User: The target is a SnoaL-like domain-containing protein from Actinomycetes: MTTELMEKAVRYLRRVESFDFPGMRAMCTHTATVWHNDGTGEQTIDENLEQLERMSGGGGAVALRYDITRQFQKPDEVLQQHVLHITLPDGSGAELPVAMYFRFRDGLIDRIEEYATMVRPEGGAVRDAG

The starting design is a 70-residue minibinder: NPKKPPRGPRLTMFRVLLAMLREGALNTEATKEFAIRELRDMIAFAREKGADPERIAQMERELEEAIAAQ

The two are predicted to dock like this:
Amino acid sequence: MTTELMEKAVRYLRRVESFDFPGMRAMCTHTATVWHNDGTGEQTIDENLEQLERMSGGGGAVALRYDITRQFQKPDEVLQQHVLHITLPDGSGAELPVAMYFRFRDGLIDRIEEYATMVRPEGGAVRDAG
Amino acid sequence: NPKKPPRGPRLTMFRVLLAMLREGALNTEATKEFAIRELRDMIAFAREKGADPERIAQMERELEEAIAAQ
Repeated sequence: MTTELMEKAVRYLRRVESFDFPGMRAMCTHTATVWHNDGTGEQTIDENLEQLERMSGGGGAVALRYDITRQFQKPDEVLQQHVLHITLPDGSGAELPVAMYFRFRDGLIDRIEEYATMVRPEGGAVRDAG
Repeated sequence: NPKKPPRGPRLTMFRVLLAMLREGALNTEATKEFAIRELRDMIAFAREKGADPERIAQMERELEEAIAAQ
């Protein structure tokens, strides 16, 4: 069994963590689309990346980390479960359980579907006493 | 029969930061100010990209309510 597409799905998310927008775009077809389960419909990959880039370009204060828990593969598709950890400079954070679907065409990402819920922030490892 | 999705992109990060602000989960005033600025920037970005004016107004109301709850 090949693991190539599952490795590509992980590589894409590591590029998200480093805000490597050119590297992310290079993994996608020209017509790739992104969909979210929030009822807003479709984005082109370029719209999605522009949105994410604007968020990261305001000072780099938001840290994103993906903790991948499961992956399943079909010949041109990956279904993945992960937790997205979002951290701000003062240790404030949030965790989102996510299922993410990738469809590939010619070895490139042609579609991403994100199925996310909001997990309420909970106390961090260190509390400010003052 | 699912409803048609609203026009324009939905900002997952907008909802995360808004929830953190609303719930009082930001540890310092400096980080709260950062979150508010980022939320305003996200609204400005959505407006720049031609998001539905009613959706923009909703995002603005949500932010103002979260700020007022501080």

What is the site like?

Expert: The target offers a hydrophobic patch, including Met55, Val62, Ile86 and Leu88, along with polar residues such as Asp38, Gln51, Arg54 and Asp90. All structures and binding outcomes here are predictions from modeled complexes, not measurements. Each binder mutant is compared with the baseline, the best design so far.

User: What does binder Arg15 to Pro do?

Expert: Arg15, in the first helix, has no steady contact with the target. The substitution is predicted to be damaging. The mutant cannot be placed reliably, probably because proline lacks the backbone NH that a helix uses for hydrogen bonding.

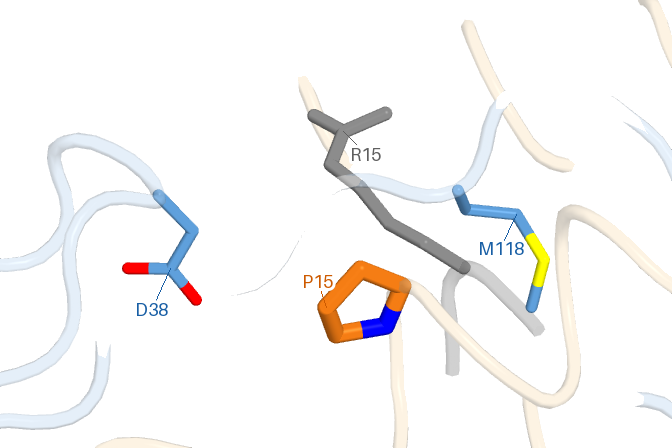
Arg15 to Pro, with the old side chain gray, the new one orange, and target Asp38 and Met118 blue. Each close-up shows one of several predicted models, with close polar atoms joined by dashes; some don't hold up in repeat predictions, and the text doesn't count them.

User: And Thr31 to Arg with Asp41 to Glu?

Expert: Both lie in the second helix. Thr31 touches target Leu88 and hydrogen-bonds to Asp90, while Asp41 grazes target Arg54. The pair underperforms in silico, with no dependable binding geometry. Arginine may be too long for threonine's niche, but neither substitution is tested alone.

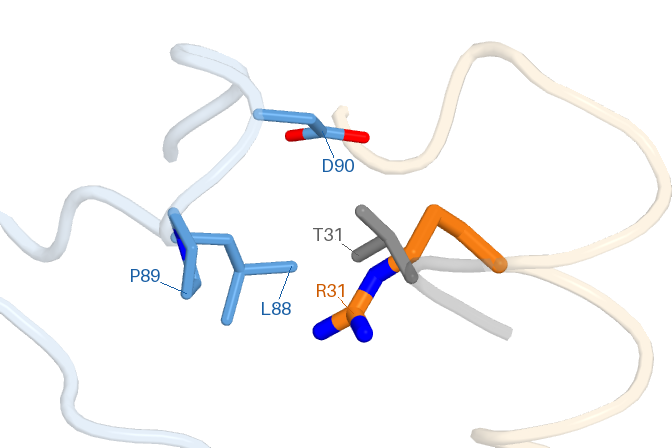
Thr31 to Arg beside target Leu88, Pro89 and Asp90.

User: What about Pro6 to Leu with Met13 to Phe?

Expert: Pro6, in the opening loop, brushes target Gly39 and Thr40. Met13, in the first helix, rests against target Met55 and Ile86. Predicted binding is stronger, and both substitutions enter the baseline.

Leu6 remains a marginal contact, while Phe13 keeps methionine's partners and adds target Val62. Binder Arg10 trades its packing against target Thr40 for a hydrogen bond to His36 and a salt bridge with Glu114, and binder Leu11 leaves target Gln51. The aromatic ring plausibly fills the hydrophobic patch better, though the two substitutions' effects cannot be separated.

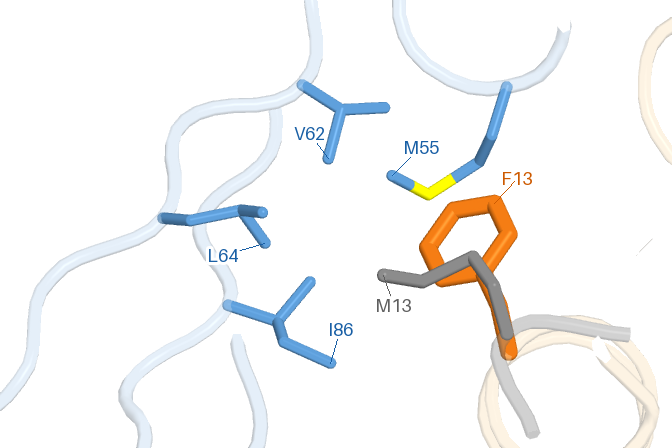
Met13 to Phe among target Met55, Val62, Leu64 and Ile86.

User: How does Thr12 to Arg fare?

Expert: In this baseline, Thr12 of the first helix hydrogen-bonds to target Asp38 through both backbone and side chain. Predicted binding is much weaker, and no convincing complex emerges. Arginine could pair with aspartate in principle, but its length probably disrupts this close fit.

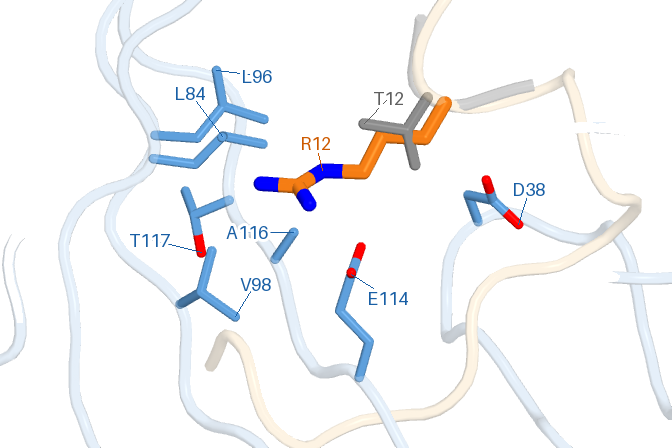
Thr12 to Arg, laid onto the earlier pose, near target Asp38, Leu96 and Glu114.

User: And Ala25 to Thr with Leu26 to Gln?

Expert: In the loop after the first helix, Ala25 sits against target Pro121, and Leu26 skims target Leu88, Asp90 and Ser92. Together the substitutions are predicted to be damaging, and the binder's placement becomes uncertain. Either added bulk at 25 or added polarity at 26 could unsettle the loop.

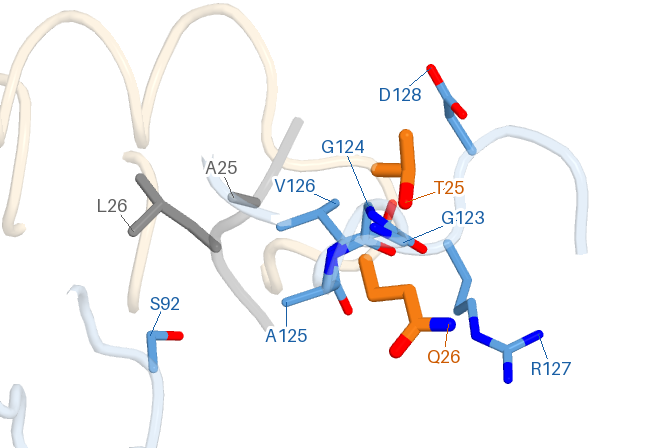
Ala25 to Thr and Leu26 to Gln, laid onto the earlier pose, with target Ser92 and Gly123 through Asp128.

User: What happens with Pro9 to His?

Expert: Pro9, in the opening loop, only lightly touches target Gln51. The mutant underperforms in silico and has no reliable pose. So faint a contact explains little, but proline's rigidity may help shape the loop.

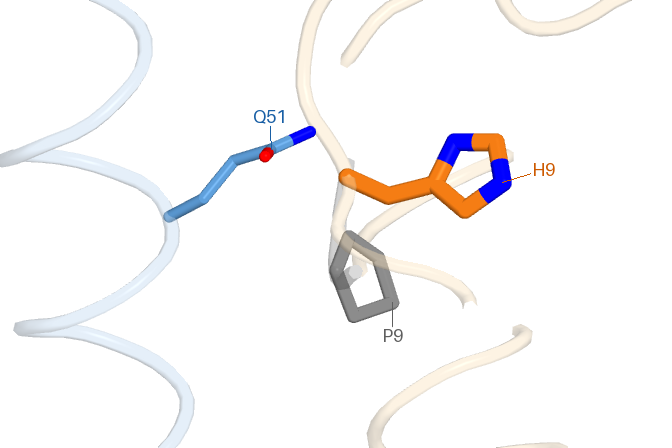
Pro9 to His, laid onto the earlier pose, beside target Gln51.

User: And Glu23 to Asn?

Expert: Glu23, near the end of the first helix, grazes target Pro121. The substitution is predicted to be severely damaging. There is no trustworthy complex to explain why, though asparagine removes a negative charge and is less suited to helices.

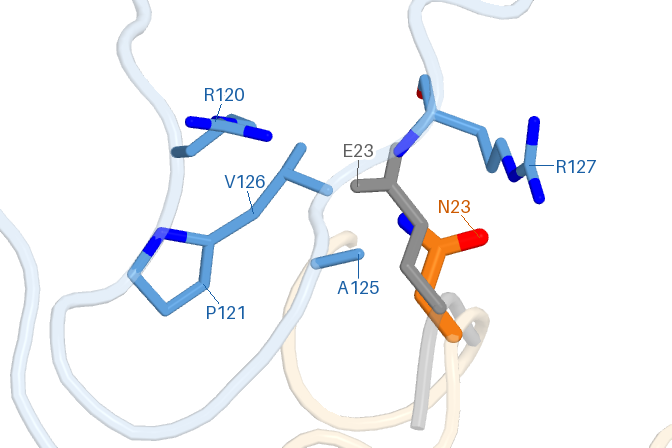
Glu23 to Asn near target Arg120, Pro121 and Arg127.

User: What if Val16 to Ala accompanies Glu23 to Asn?

Expert: Val16, also in the first helix, contacts target Leu96 and Met118, while Glu23 has its light contact with target Pro121. Predicted binding is weaker than the baseline's, and the pose is unresolved. Alanine may give up hydrophobic packing, yet the setback is milder than with Asn23 alone, which the contacts do not explain.

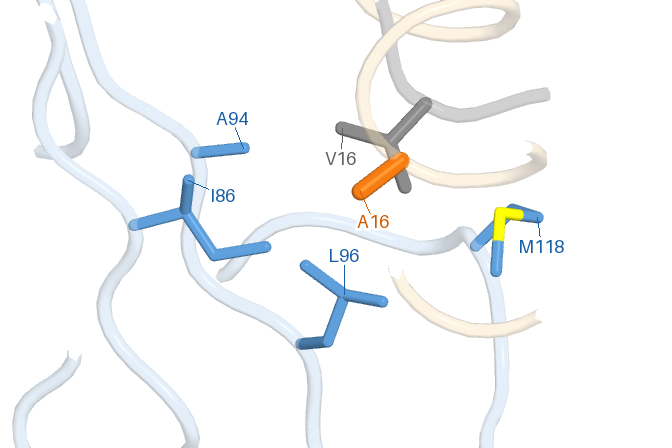
Val16 to Ala among target Ile86, Ala94, Leu96 and Met118.

User: How about Asn27 to Val?

Expert: Asn27, in the loop between the first two helices, makes backbone hydrogen bonds to target Asp90 and Ser92, and its side chain bonds to the Asp90 backbone. The mutant underperforms badly in silico and finds no clear placement. Valine's side chain cannot hydrogen-bond, so this network probably loosens.

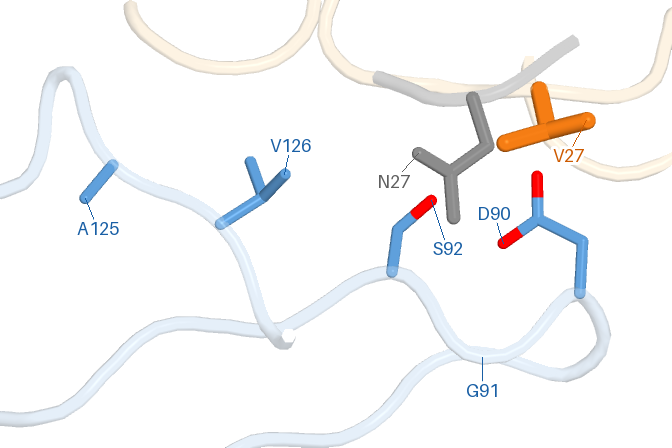
Asn27 to Val beside target Asp90, Gly91 and Ser92.

User: And Lys32 to Phe?

Expert: Lys32, in the second helix, has no lasting target contact. Predicted binding is far weaker, with no credible pose. Contacts offer no explanation; perhaps a large hydrophobic ring disturbs how the binder itself is arranged.

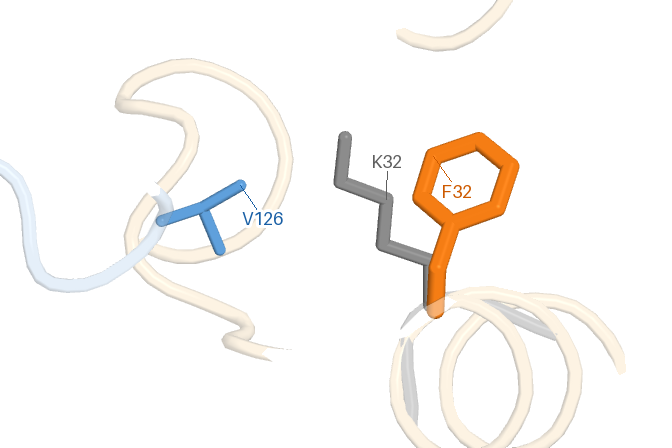
Lys32 to Phe, laid onto the earlier pose, with target Val126.

User: What does Arg10 to Tyr do?

Expert: Arg10, in the opening loop, hydrogen-bonds to target His36 and forms a salt bridge with Glu114. The substitution is predicted to be highly advantageous, and this mutant becomes the baseline.

The pose shifts, and Tyr10 lies against target Gln51, Arg54 and Met55. Binder Lys4 and Arg7 gain hydrogen bonds to the target backbone at Gly39 and Thr40, while binder Leu11 and Thr12 lose their backbone bonds to target Asp38. A neutral residue may let the loop settle better than arginine does, despite the lost salt bridge.

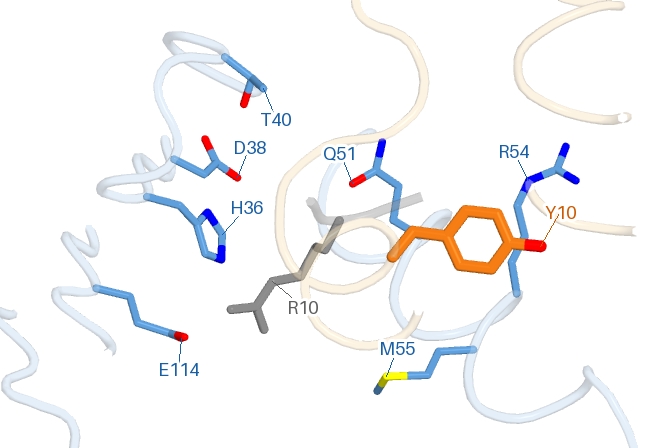
Arg10 to Tyr with target His36, Gln51, Arg54, Met55 and Glu114.

User: And Tyr10 to Asn?

Expert: That removes the ring lying against target Gln51, Arg54 and Met55. The mutant greatly outperforms the baseline in silico and replaces it.

The pose shifts again. Asn10 touches target His36 and hydrogen-bonds to Gln43 and Gln51. The bonds from binder Lys4 and Arg7 disappear, but Leu11 regains its backbone bond to target Asp38, and Thr12 bonds to target Glu114. A compact, neutral amide seems to suit this polar region better than either larger side chain.

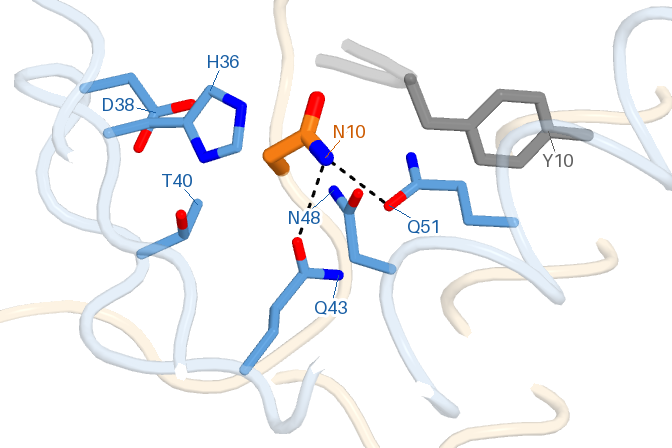
Tyr10 to Asn, with the old binder laid onto the new pose, near target His36, Gln43 and Gln51.

User: What about Val16 to Ser?

Expert: Val16 now nestles against target Ile86 and Val119. Predicted binding is much weaker, and the complex is poorly defined. Like alanine, serine probably offers too little hydrophobic surface, and its hydroxyl may be costly to bury.

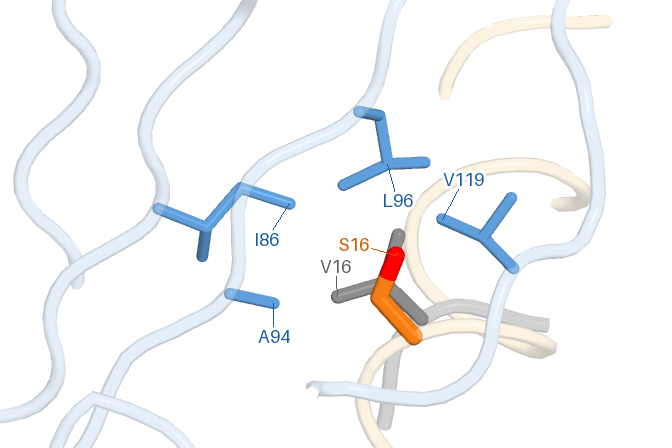
Val16 to Ser among target Ile86, Ala94, Leu96 and Val119.

User: And Glu23 to Gln?

Expert: Glu23 now rests on target Pro121. The substitution is predicted to be very damaging. Gln23 keeps that contact, so packing does not explain the result. Both glutamine and asparagine remove the negative charge, which suggests that charge matters here. Glu23 does pair with target Arg120 in the starting design, although this baseline shows no such bridge.

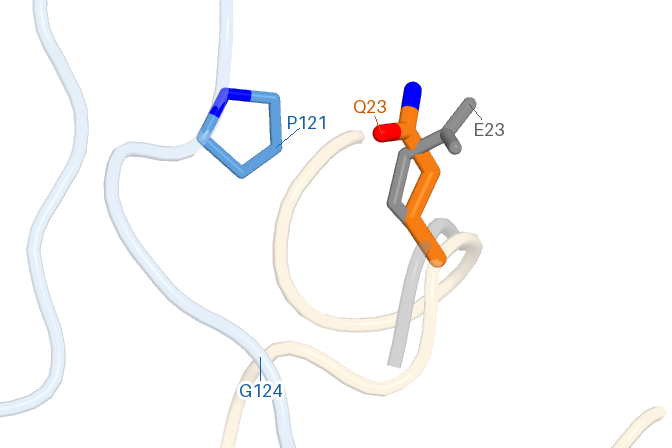
Glu23 to Gln beside target Pro121 and Gly124.

User: How does Gly8 to Leu fare?

Expert: Gly8, in the opening loop, just reaches target Thr40. In silico, the mutant underperforms by a wide margin. Leu8 presses against Thr40, but binder Phe13 loses contact with target Leu84. Glycine may permit a loop shape that seats the ring properly.

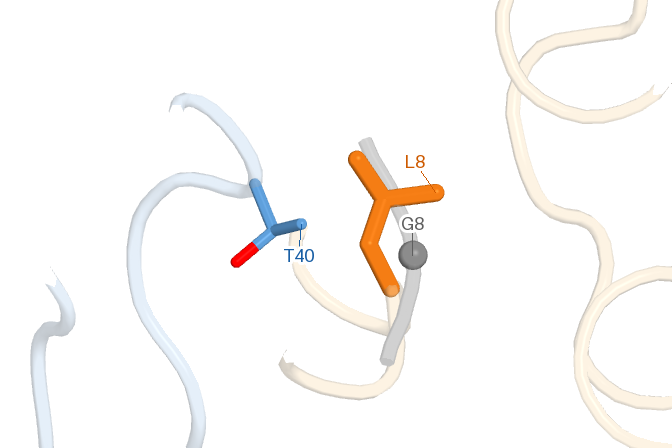
Gly8 to Leu beside target Thr40.

User: And Pro5 to Tyr?

Expert: Pro5, in the same loop, has no steady target contact in this baseline. Predicted binding is far weaker, and no reliable arrangement appears. Contacts do not account for this, but the loop may again depend on proline's stiffness.

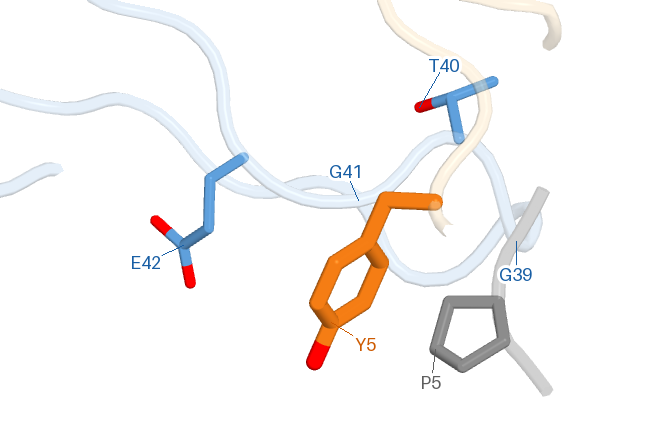
Pro5 to Tyr near target Gly39 through Glu42.

User: What about Phe13 to Tyr with Thr31 to Lys?

Expert: Phe13 sits among target Leu52, Met55, Leu64, Leu84 and Ile86, while Thr31 still touches target Leu88 and bonds to Asp90. The pair is predicted to be severely damaging, leaving the pose in doubt. Tyrosine may bury a hydroxyl in a nonpolar pocket, and lysine, like arginine, may be too long at 31. Either or both could be responsible.

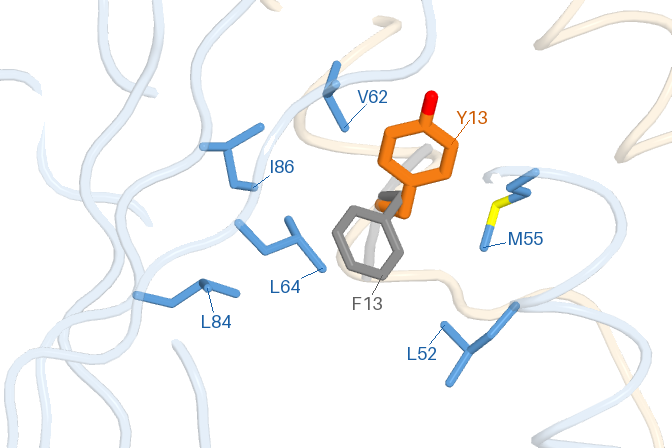
Phe13 to Tyr among target Leu52, Met55, Leu64, Leu84 and Ile86.

User: Which design ranks highest overall?

Expert: The one carrying Pro6 to Leu, Arg10 to Asn and Met13 to Phe, whose predicted binding is far stronger than the starting design's: NPKKPLRGPNLTFFRVLLAMLREGALNTEATKEFAIRELRDMIAFAREKGADPERIAQMERELEEAIAAQ

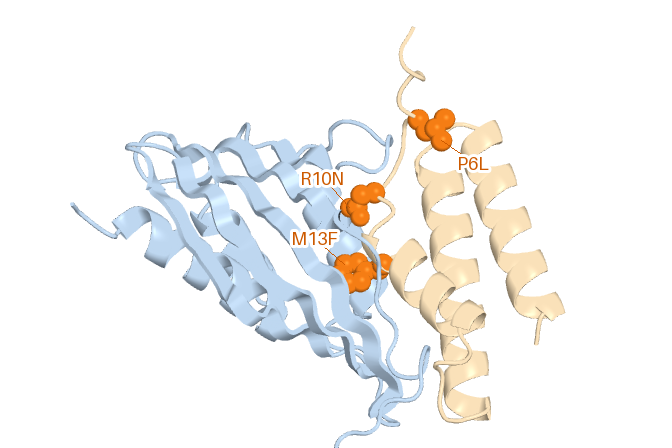
The whole final complex, with the target pale blue, the binder pale orange and side chains that differ from the start as orange spheres.

User: So what does this target want from a binder?

Expert: The predictions favor a hydrophobic face on the first helix, with Phe13 in the pocket around target Met55 and Ile86, and Val16 against target Ile86 and Val119. Around that face they favor short polar side chains: Asn10 for target Gln43 and Gln51, Thr12 for target Glu114, and Asn27 and Thr31 for target Asp90. Binder position 23 appears to prefer a negative charge.

Other modeled contacts go untested by substitution. Binder Leu17 and Met20 cover target Leu88, while binder Glu48 and Lys49 form salt bridges with target Arg54 and Glu50, respectively.

The predictions argue against proline within the first helix, a small or polar residue at 16, a nonpolar one at 27, and long cationic side chains at 10, 12 and possibly 31. They also favor keeping binder Pro5, Gly8, Pro9 and Lys32, so a residue with little target contact is not necessarily free to change.